User: My target is a lipoyl-binding domain-containing protein from Pseudomonadota, possibly just one domain of it.

Target sequence: MTDIIIPTNLWEEDVETVITTWLVNDGATVEKGALIAEIMTAKVQYEIHAPASGTVAIKEKADAVVSKGAVIGTIA

Starting nanobody: QLQLVESGGGLVQAGGSLRLSCTASGSTVMMGWFRQGPGKEREFVAQIIVSSGSTYYVDSVKGRFTISRDNAKNTLYLQMNSLKSEDTAVYYCAARSLREPQTRYWGKGTRVTVSS

In silico complex, binder last:
């Protein structure tokens, strides 16, 4: 089981992010490196890629406001 | 292959308004606007999620710009009000297609110039 985490090293500010969309459904099978979600801060948009191959379990829905390092889902 | 065609750019006085349009050739899961000002990197402006209608904006345009979409025409709009000189840029329509959401497609851009 691998956590899907909001990156901690893409910007220096301790700012919150919002999950703008999941590009895969809860329970989908993905390959490592696949684009699975998009997030944004006040200024920029980022792409979240699968950290491992497996089945996605979504923890934080689209529109959720989350902090750096938050676990937004898992891959098993 | 998704094609995106922008229109509506032009020259406008500061404080003025413009409406940009972008027509997509196929089904999309999301559409949005990016812009590239003189000597700058392309930056995100706004996005709409097709299925939910949810919209997202960078702080620098909130309250001034409104993104919307006509589902029947497969057309994205950007209403730009209270324009500032810093909004001068080439505006690019961007989308992810329903069939290939991993790939972002780009239009050729439409130029917006805001004069004082």
């Amino acid at each position: 089981m691998t956590d899907i985490i909001i990156p901690t090293n893409l910007w220096e500010e301790d700012v919150e992010t919002v999950i703008t969309t999941w590009l895969v459904n809860d329970g989908a099978t993905v390959e490592k490196g696949a684009l699975i979600a998009e997030i944004m801060t006040a200024k920029v948009q980022y792409e979240i890629h699968a950290p491992a191959s497996g089945t996605v379990a979504i923890k934080e829905k689209a529109d959720a406001v989350v902090s750096k390092g938050a676990v937004i889902g898992t891959i098993a | 292959q998704l094609q995106l065609v922008e229109s509506g750019g032009g020259l406008v006085q500061a404080g003025g308004s413009l409406r940009l349009s972008c027509t997509a050739s196929g089904s999309t899961v999301m559409m949005g606007w990016f812009r590239q000002g003189p000597g700058k990197e392309r930056e995100f402006v706004a996005q709409i999620i097709v299925s939910s209608g949810s919209t997202y904006y960078v702080d620098s345009v909130k309250g001034r710009f409104t993104i919307s979409r006509d589902n029947a025409k497969n057309t994205l709009y950007l209403q730009m009000n209270s324009l500032k000189s810093e909004d001068t840029a080439v505006y690019y329509c961007a989308a992810r297609s329903l069939r290939e959401p991993q790939t972002r497609y780009w239009g050729k851009g439409t130029r917006v110039t805001v004069s004082s």

What is the site like?

Expert: With each chain numbered sequentially, the target's strands offer acidic Glu38, Glu47 and Asp63, polar Thr20, Thr21 and Gln45, and nonpolar Val18 and Met40. Its loops add Leu23, Leu35, Ala42 and Lys43. All structures and outcomes here are predictions, so experiments might show something different.

User: For the first trial, should I expect Q47V with Q102H to boost binding?

Expert: No, expect a steep decline. Binder Gln47 hydrogen-bonds to target Glu38, while binder Gln102 rests against target Leu35 and bonds to its backbone. The variant cannot be placed reliably, and neither mutation can be blamed alone.

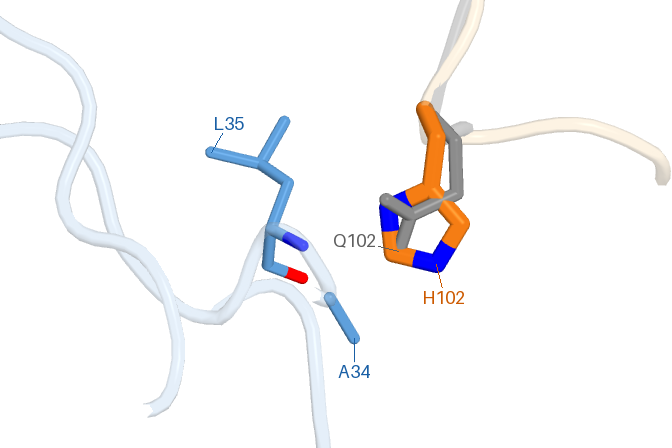
Q102H overlaid on the starting pose near target Ala34 and Leu35, with the old side chain gray, the new one orange and target residues blue. Each close-up shows one of several predicted models, with close polar atoms joined by dashes; some don't hold up in repeat predictions, and the text doesn't count them.

User: Categorise Q47L with R104N: affinity-enhancing, reducing or neutral.

Expert: Strongly affinity-reducing, as modelled. Binder Arg104 forms a salt bridge with target Glu38 and a hydrogen bond with target Gln45. No dependable pose emerges, perhaps because the mutations together remove two partners of that glutamate.

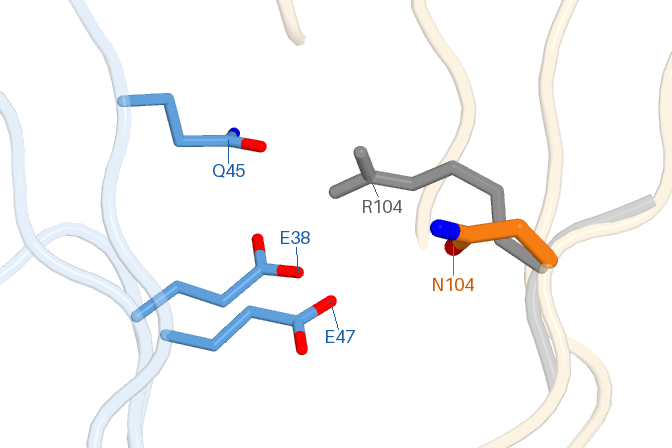
R104N overlaid on the starting pose near target Glu38, Gln45 and Glu47.

User: Does the variant with E100N and P101N bind less well than the start?

Expert: No, it is predicted to bind better and becomes the current lead. Binder Pro101 only grazes target Leu35, whereas Asn101 lies against target Leu23 and hydrogen-bonds to its backbone. Binder Arg96 also gains contact with target Leu35. An amide can donate a hydrogen bond where proline cannot, which may explain the gain. Position 100 makes no lasting contact either way, though shedding its negative charge could also help.

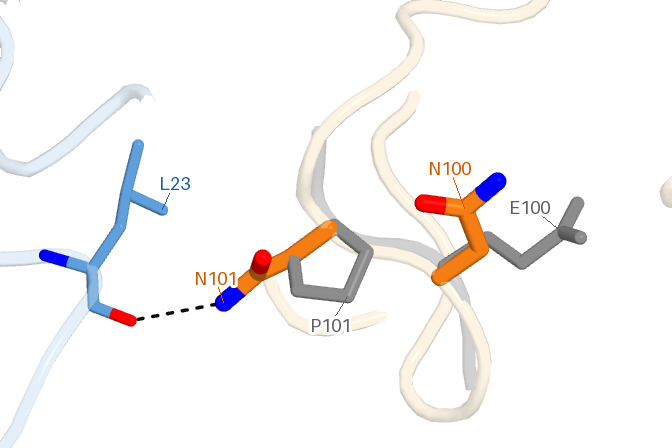
P101N and E100N with target Leu23.

User: Will N101M with Q102I let the binder engage more strongly?

Expert: No, far less strongly, by prediction. Binder Asn101 and Gln102 bond to the target backbone at Leu23 and Leu35. The nonpolar replacements probably cannot do that job, and their placement is uncertain.

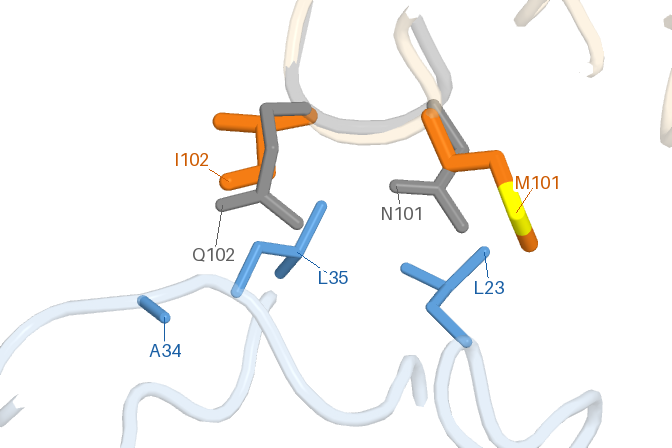
N101M and Q102I overlaid on the earlier pose near target Leu23, Ala34 and Leu35.

User: What is the net effect of S54R on the current lead?

Expert: A net gain in predicted binding, so S54R is carried forward. Binder Ser54 hardly reaches target Asp63. The longer, positively charged arginine settles against it and forms a salt bridge, the likely source of the gain.

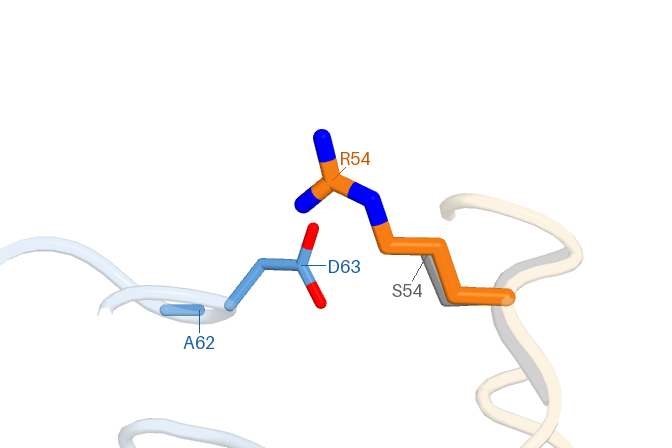
S54R with target Ala62 and Asp63.

User: Would Q102L disrupt binding?

Expert: Yes, severe disruption is predicted. Binder Leu102 contacts target Leu23, giving up glutamine's packing and backbone bond at target Leu35. Binder Asn101 also loses its hold on Leu23, and binder Gln47 its bond to target Glu38. This suggests that Gln102 helps position other interface residues.

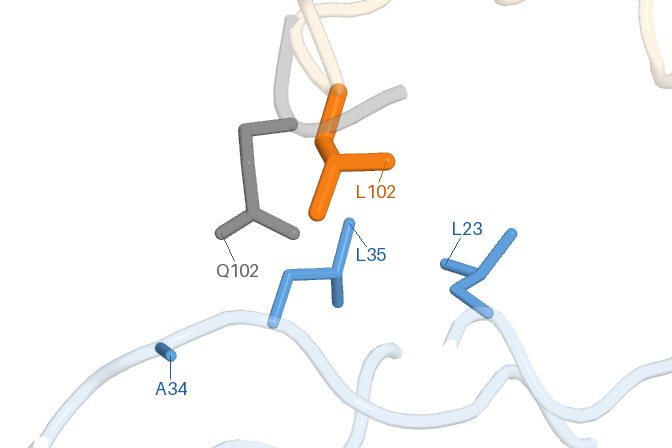
Q102L with target Leu23, Ala34 and Leu35.

User: Should I expect a boost from Q47R with Y56N?

Expert: No, expect a large decline. Binder Tyr56 covers target Val18, Thr20 and Met40 and hydrogen-bonds to target Asp63. Asparagine may be too small for both roles, and arginine may not fit where binder Gln47 meets target Glu38. The variant has no trustworthy pose, and the two effects cannot be separated.

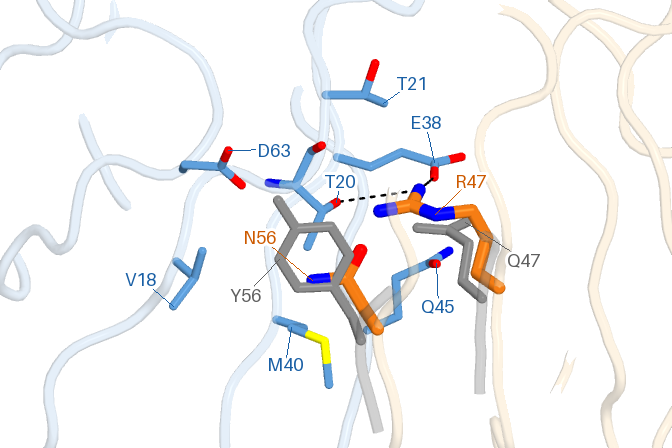
Y56N and Q47R with target Val18, Thr20, Glu38, Met40 and Asp63.

User: How would you categorise R54H?

Expert: Affinity-reducing, in the prediction. Binder His54 still touches target Asp63, but the salt bridge is gone. Histidine is mostly uncharged at neutral pH, so charge seems to matter beyond contact alone.

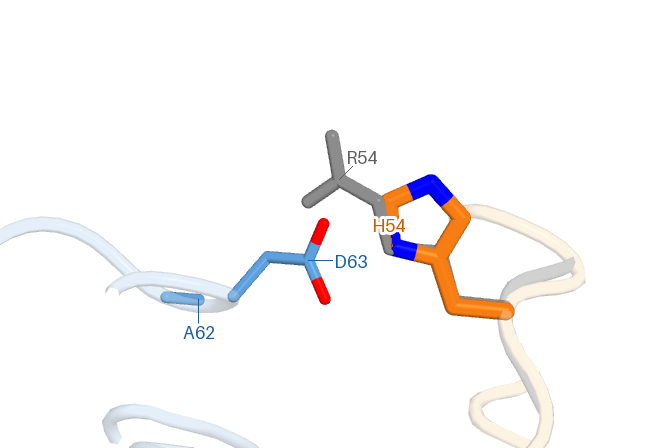
R54H with target Ala62 and Asp63.

User: Does the N101E variant bind less well than the current lead?

Expert: Yes, much less well, as computed. Binder Glu101 merely brushes target Leu23 and Leu35, without asparagine's backbone bond, and binder Arg96 loses contact with Leu35. Glutamate's charged side chain cannot donate a hydrogen bond and may also be unwelcome on this acidic target.

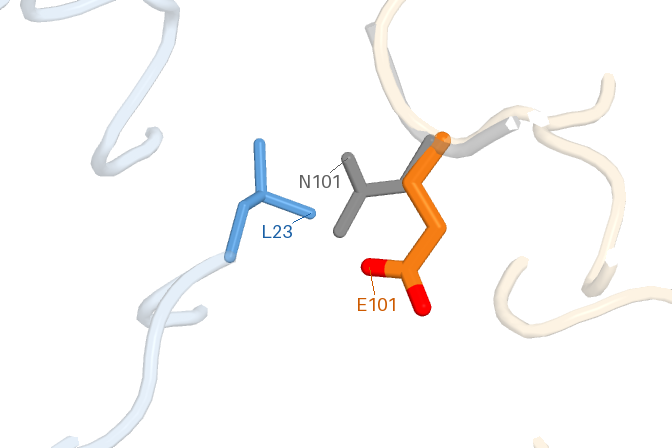
N101E with target Leu23.

User: Will R96S with R104S let the binder engage more strongly?

Expert: No, expect far weaker engagement. Binder Arg96 forms salt bridges with target Glu38 and Glu47 and leans on target Leu23 and Leu35, while binder Arg104 engages target Glu38 and Gln45. Serines lack both charge and reach, plausibly why no convincing complex is found.

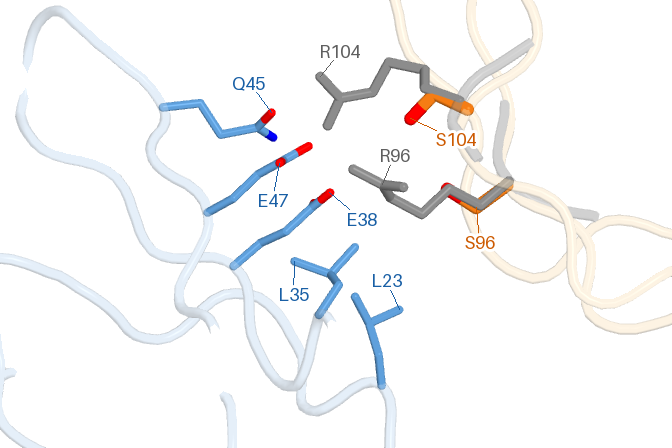
R96S and R104S overlaid on the earlier pose near target Leu23, Leu35, Glu38, Gln45 and Glu47.

User: What is the net effect of I49L?

Expert: A net loss in modelled binding. Binder Ile49 skims target Thr20 and Thr21. Leucine sits more firmly on Thr21, but binder Gln47 loses its bond to target Glu38. The different branching may unsettle nearby side chains.

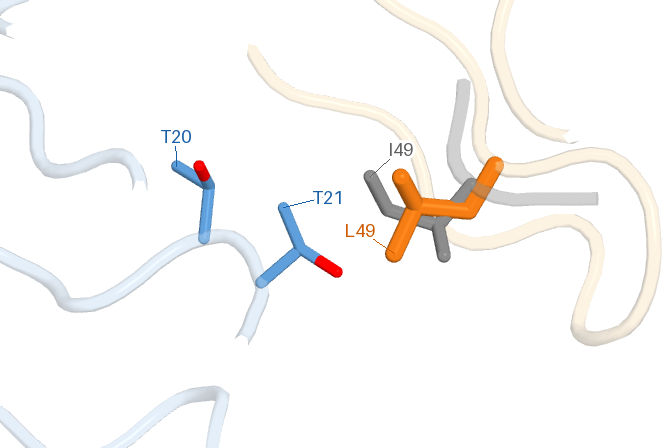
I49L with target Thr20 and Thr21.

User: Would R96Y disrupt binding?

Expert: Yes, badly, according to the prediction. Tyrosine offers bulk but cannot reproduce binder Arg96's salt bridges to target Glu38 and Glu47. That is a likely cause, although the variant's own contacts are unresolved.

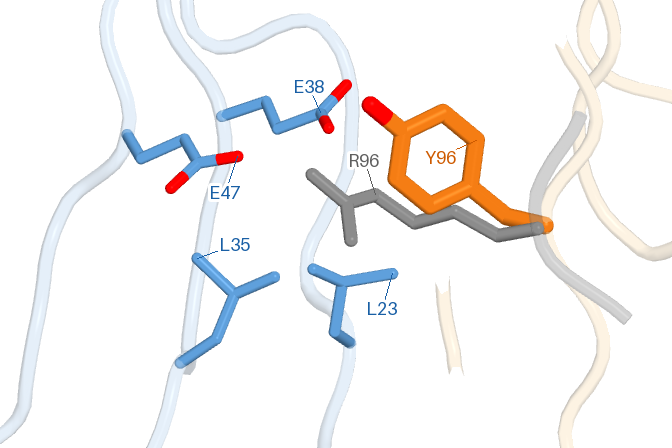
R96Y overlaid on the earlier pose near target Leu23, Leu35, Glu38 and Glu47.

User: Should I expect R54I with R104Q to boost binding?

Expert: No, expect a sharp drop. These mutations remove the binder charges that pair with target Asp63 and Glu38, respectively. No reliable pose results, and this trial cannot divide the loss between them.

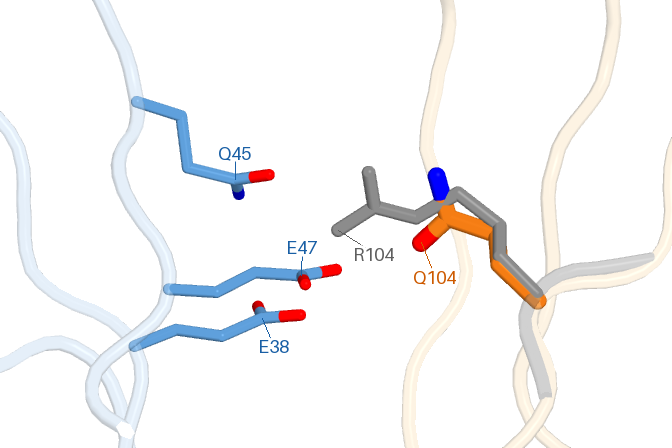
R104Q overlaid on the earlier pose near target Glu38, Gln45 and Glu47.

User: Categorise R96N: enhancing, reducing or neutral.

Expert: Strongly reducing for predicted affinity. Short, neutral asparagine seems unable to span the target leucines and glutamates that binder Arg96 reaches, and its placement is uncertain. With tyrosine also faring poorly, this position appears to need length and positive charge together.

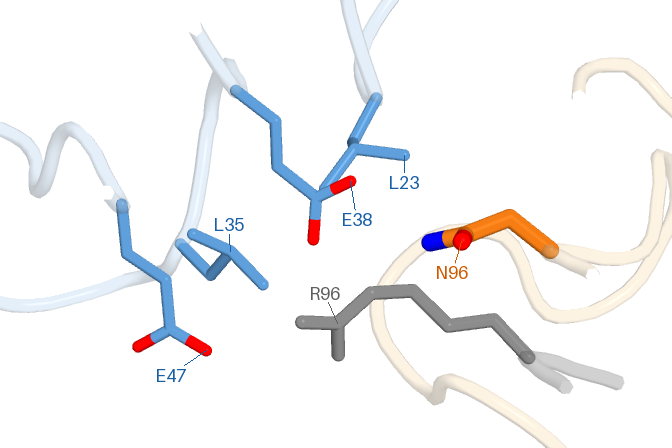
R96N with target Leu23, Leu35, Glu38 and Glu47.

User: Does the variant with M30T and Q47V bind less well than the current lead?

Expert: No, it is predicted to bind better, and both mutations are kept. Binder Thr30 retains methionine's contact with target Thr21 but not with target Glu38. Binder Val47 gives up the Glu38 hydrogen bond and has no persistent contact, while binder Arg96 now also presses against that glutamate.

The smaller side chains may leave the arginine more room, though neither earns the credit alone. Q47V also appears in the first trial, so that loss may reflect Q102H or the different surrounding sequence.

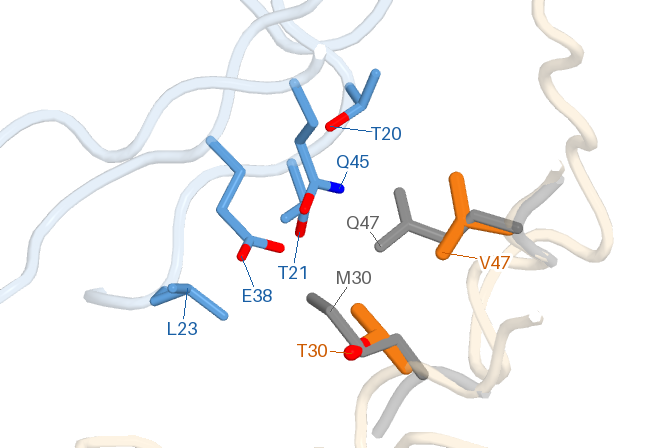
M30T and Q47V with target Thr20, Thr21, Leu23, Glu38 and Gln45.

User: Will I49Q with Q102V let the binder engage more strongly?

Expert: No, far less strongly, as modelled. Binder Gln49 trades isoleucine's packing against target Thr21 for a hydrogen bond to the backbone of target Thr20. Binder Val102 loses glutamine's backbone bond and scarcely meets target Leu35. That echoes Q102L, but I49Q may share responsibility.

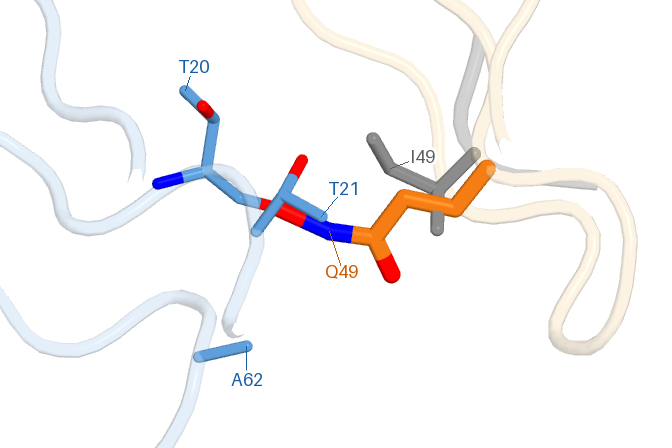
I49Q with target Thr20, Thr21 and Ala62.

User: Which design is best overall?

Expert: The one carrying M30T, Q47V, S54R, E100N and P101N. It is predicted to bind far better than the start, with a confidently modelled interface.

Its sequence: QLQLVESGGGLVQAGGSLRLSCTASGSTVTMGWFRQGPGKEREFVAVIIVSSGRTYYVDSVKGRFTISRDNAKNTLYLQMNSLKSEDTAVYYCAARSLRNNQTRYWGKGTRVTVSS

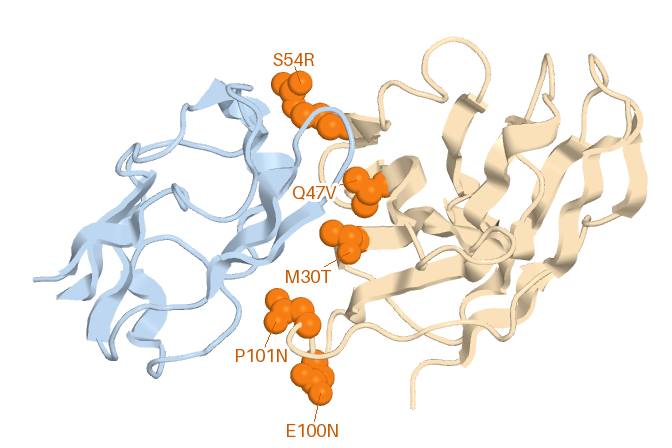
The whole final complex, with the target pale blue, the binder pale orange and side chains that differ from the start as orange spheres.

User: What does this target want from a binder?

Expert: The predictions favor arginines facing the target's acids: binder Arg96 at Glu38 and Glu47, Arg104 at Glu38, and Arg54 at Asp63. They also favor amides, binder Asn101 and Gln102, bonding to the target backbone at Leu23 and Leu35.

Binder Tyr56 supplies aromatic packing, isoleucine is preferred to leucine at 49, and compact Thr30 and Val47 do well as a pair. Binder Phe44, Val58 and Asp59 contact the target between Met40 and Gln45, but no trial varies them.

The predictions argue against neutralising those arginines, placing an acid at binder position 101, or exchanging Gln102 for a nonpolar side chain.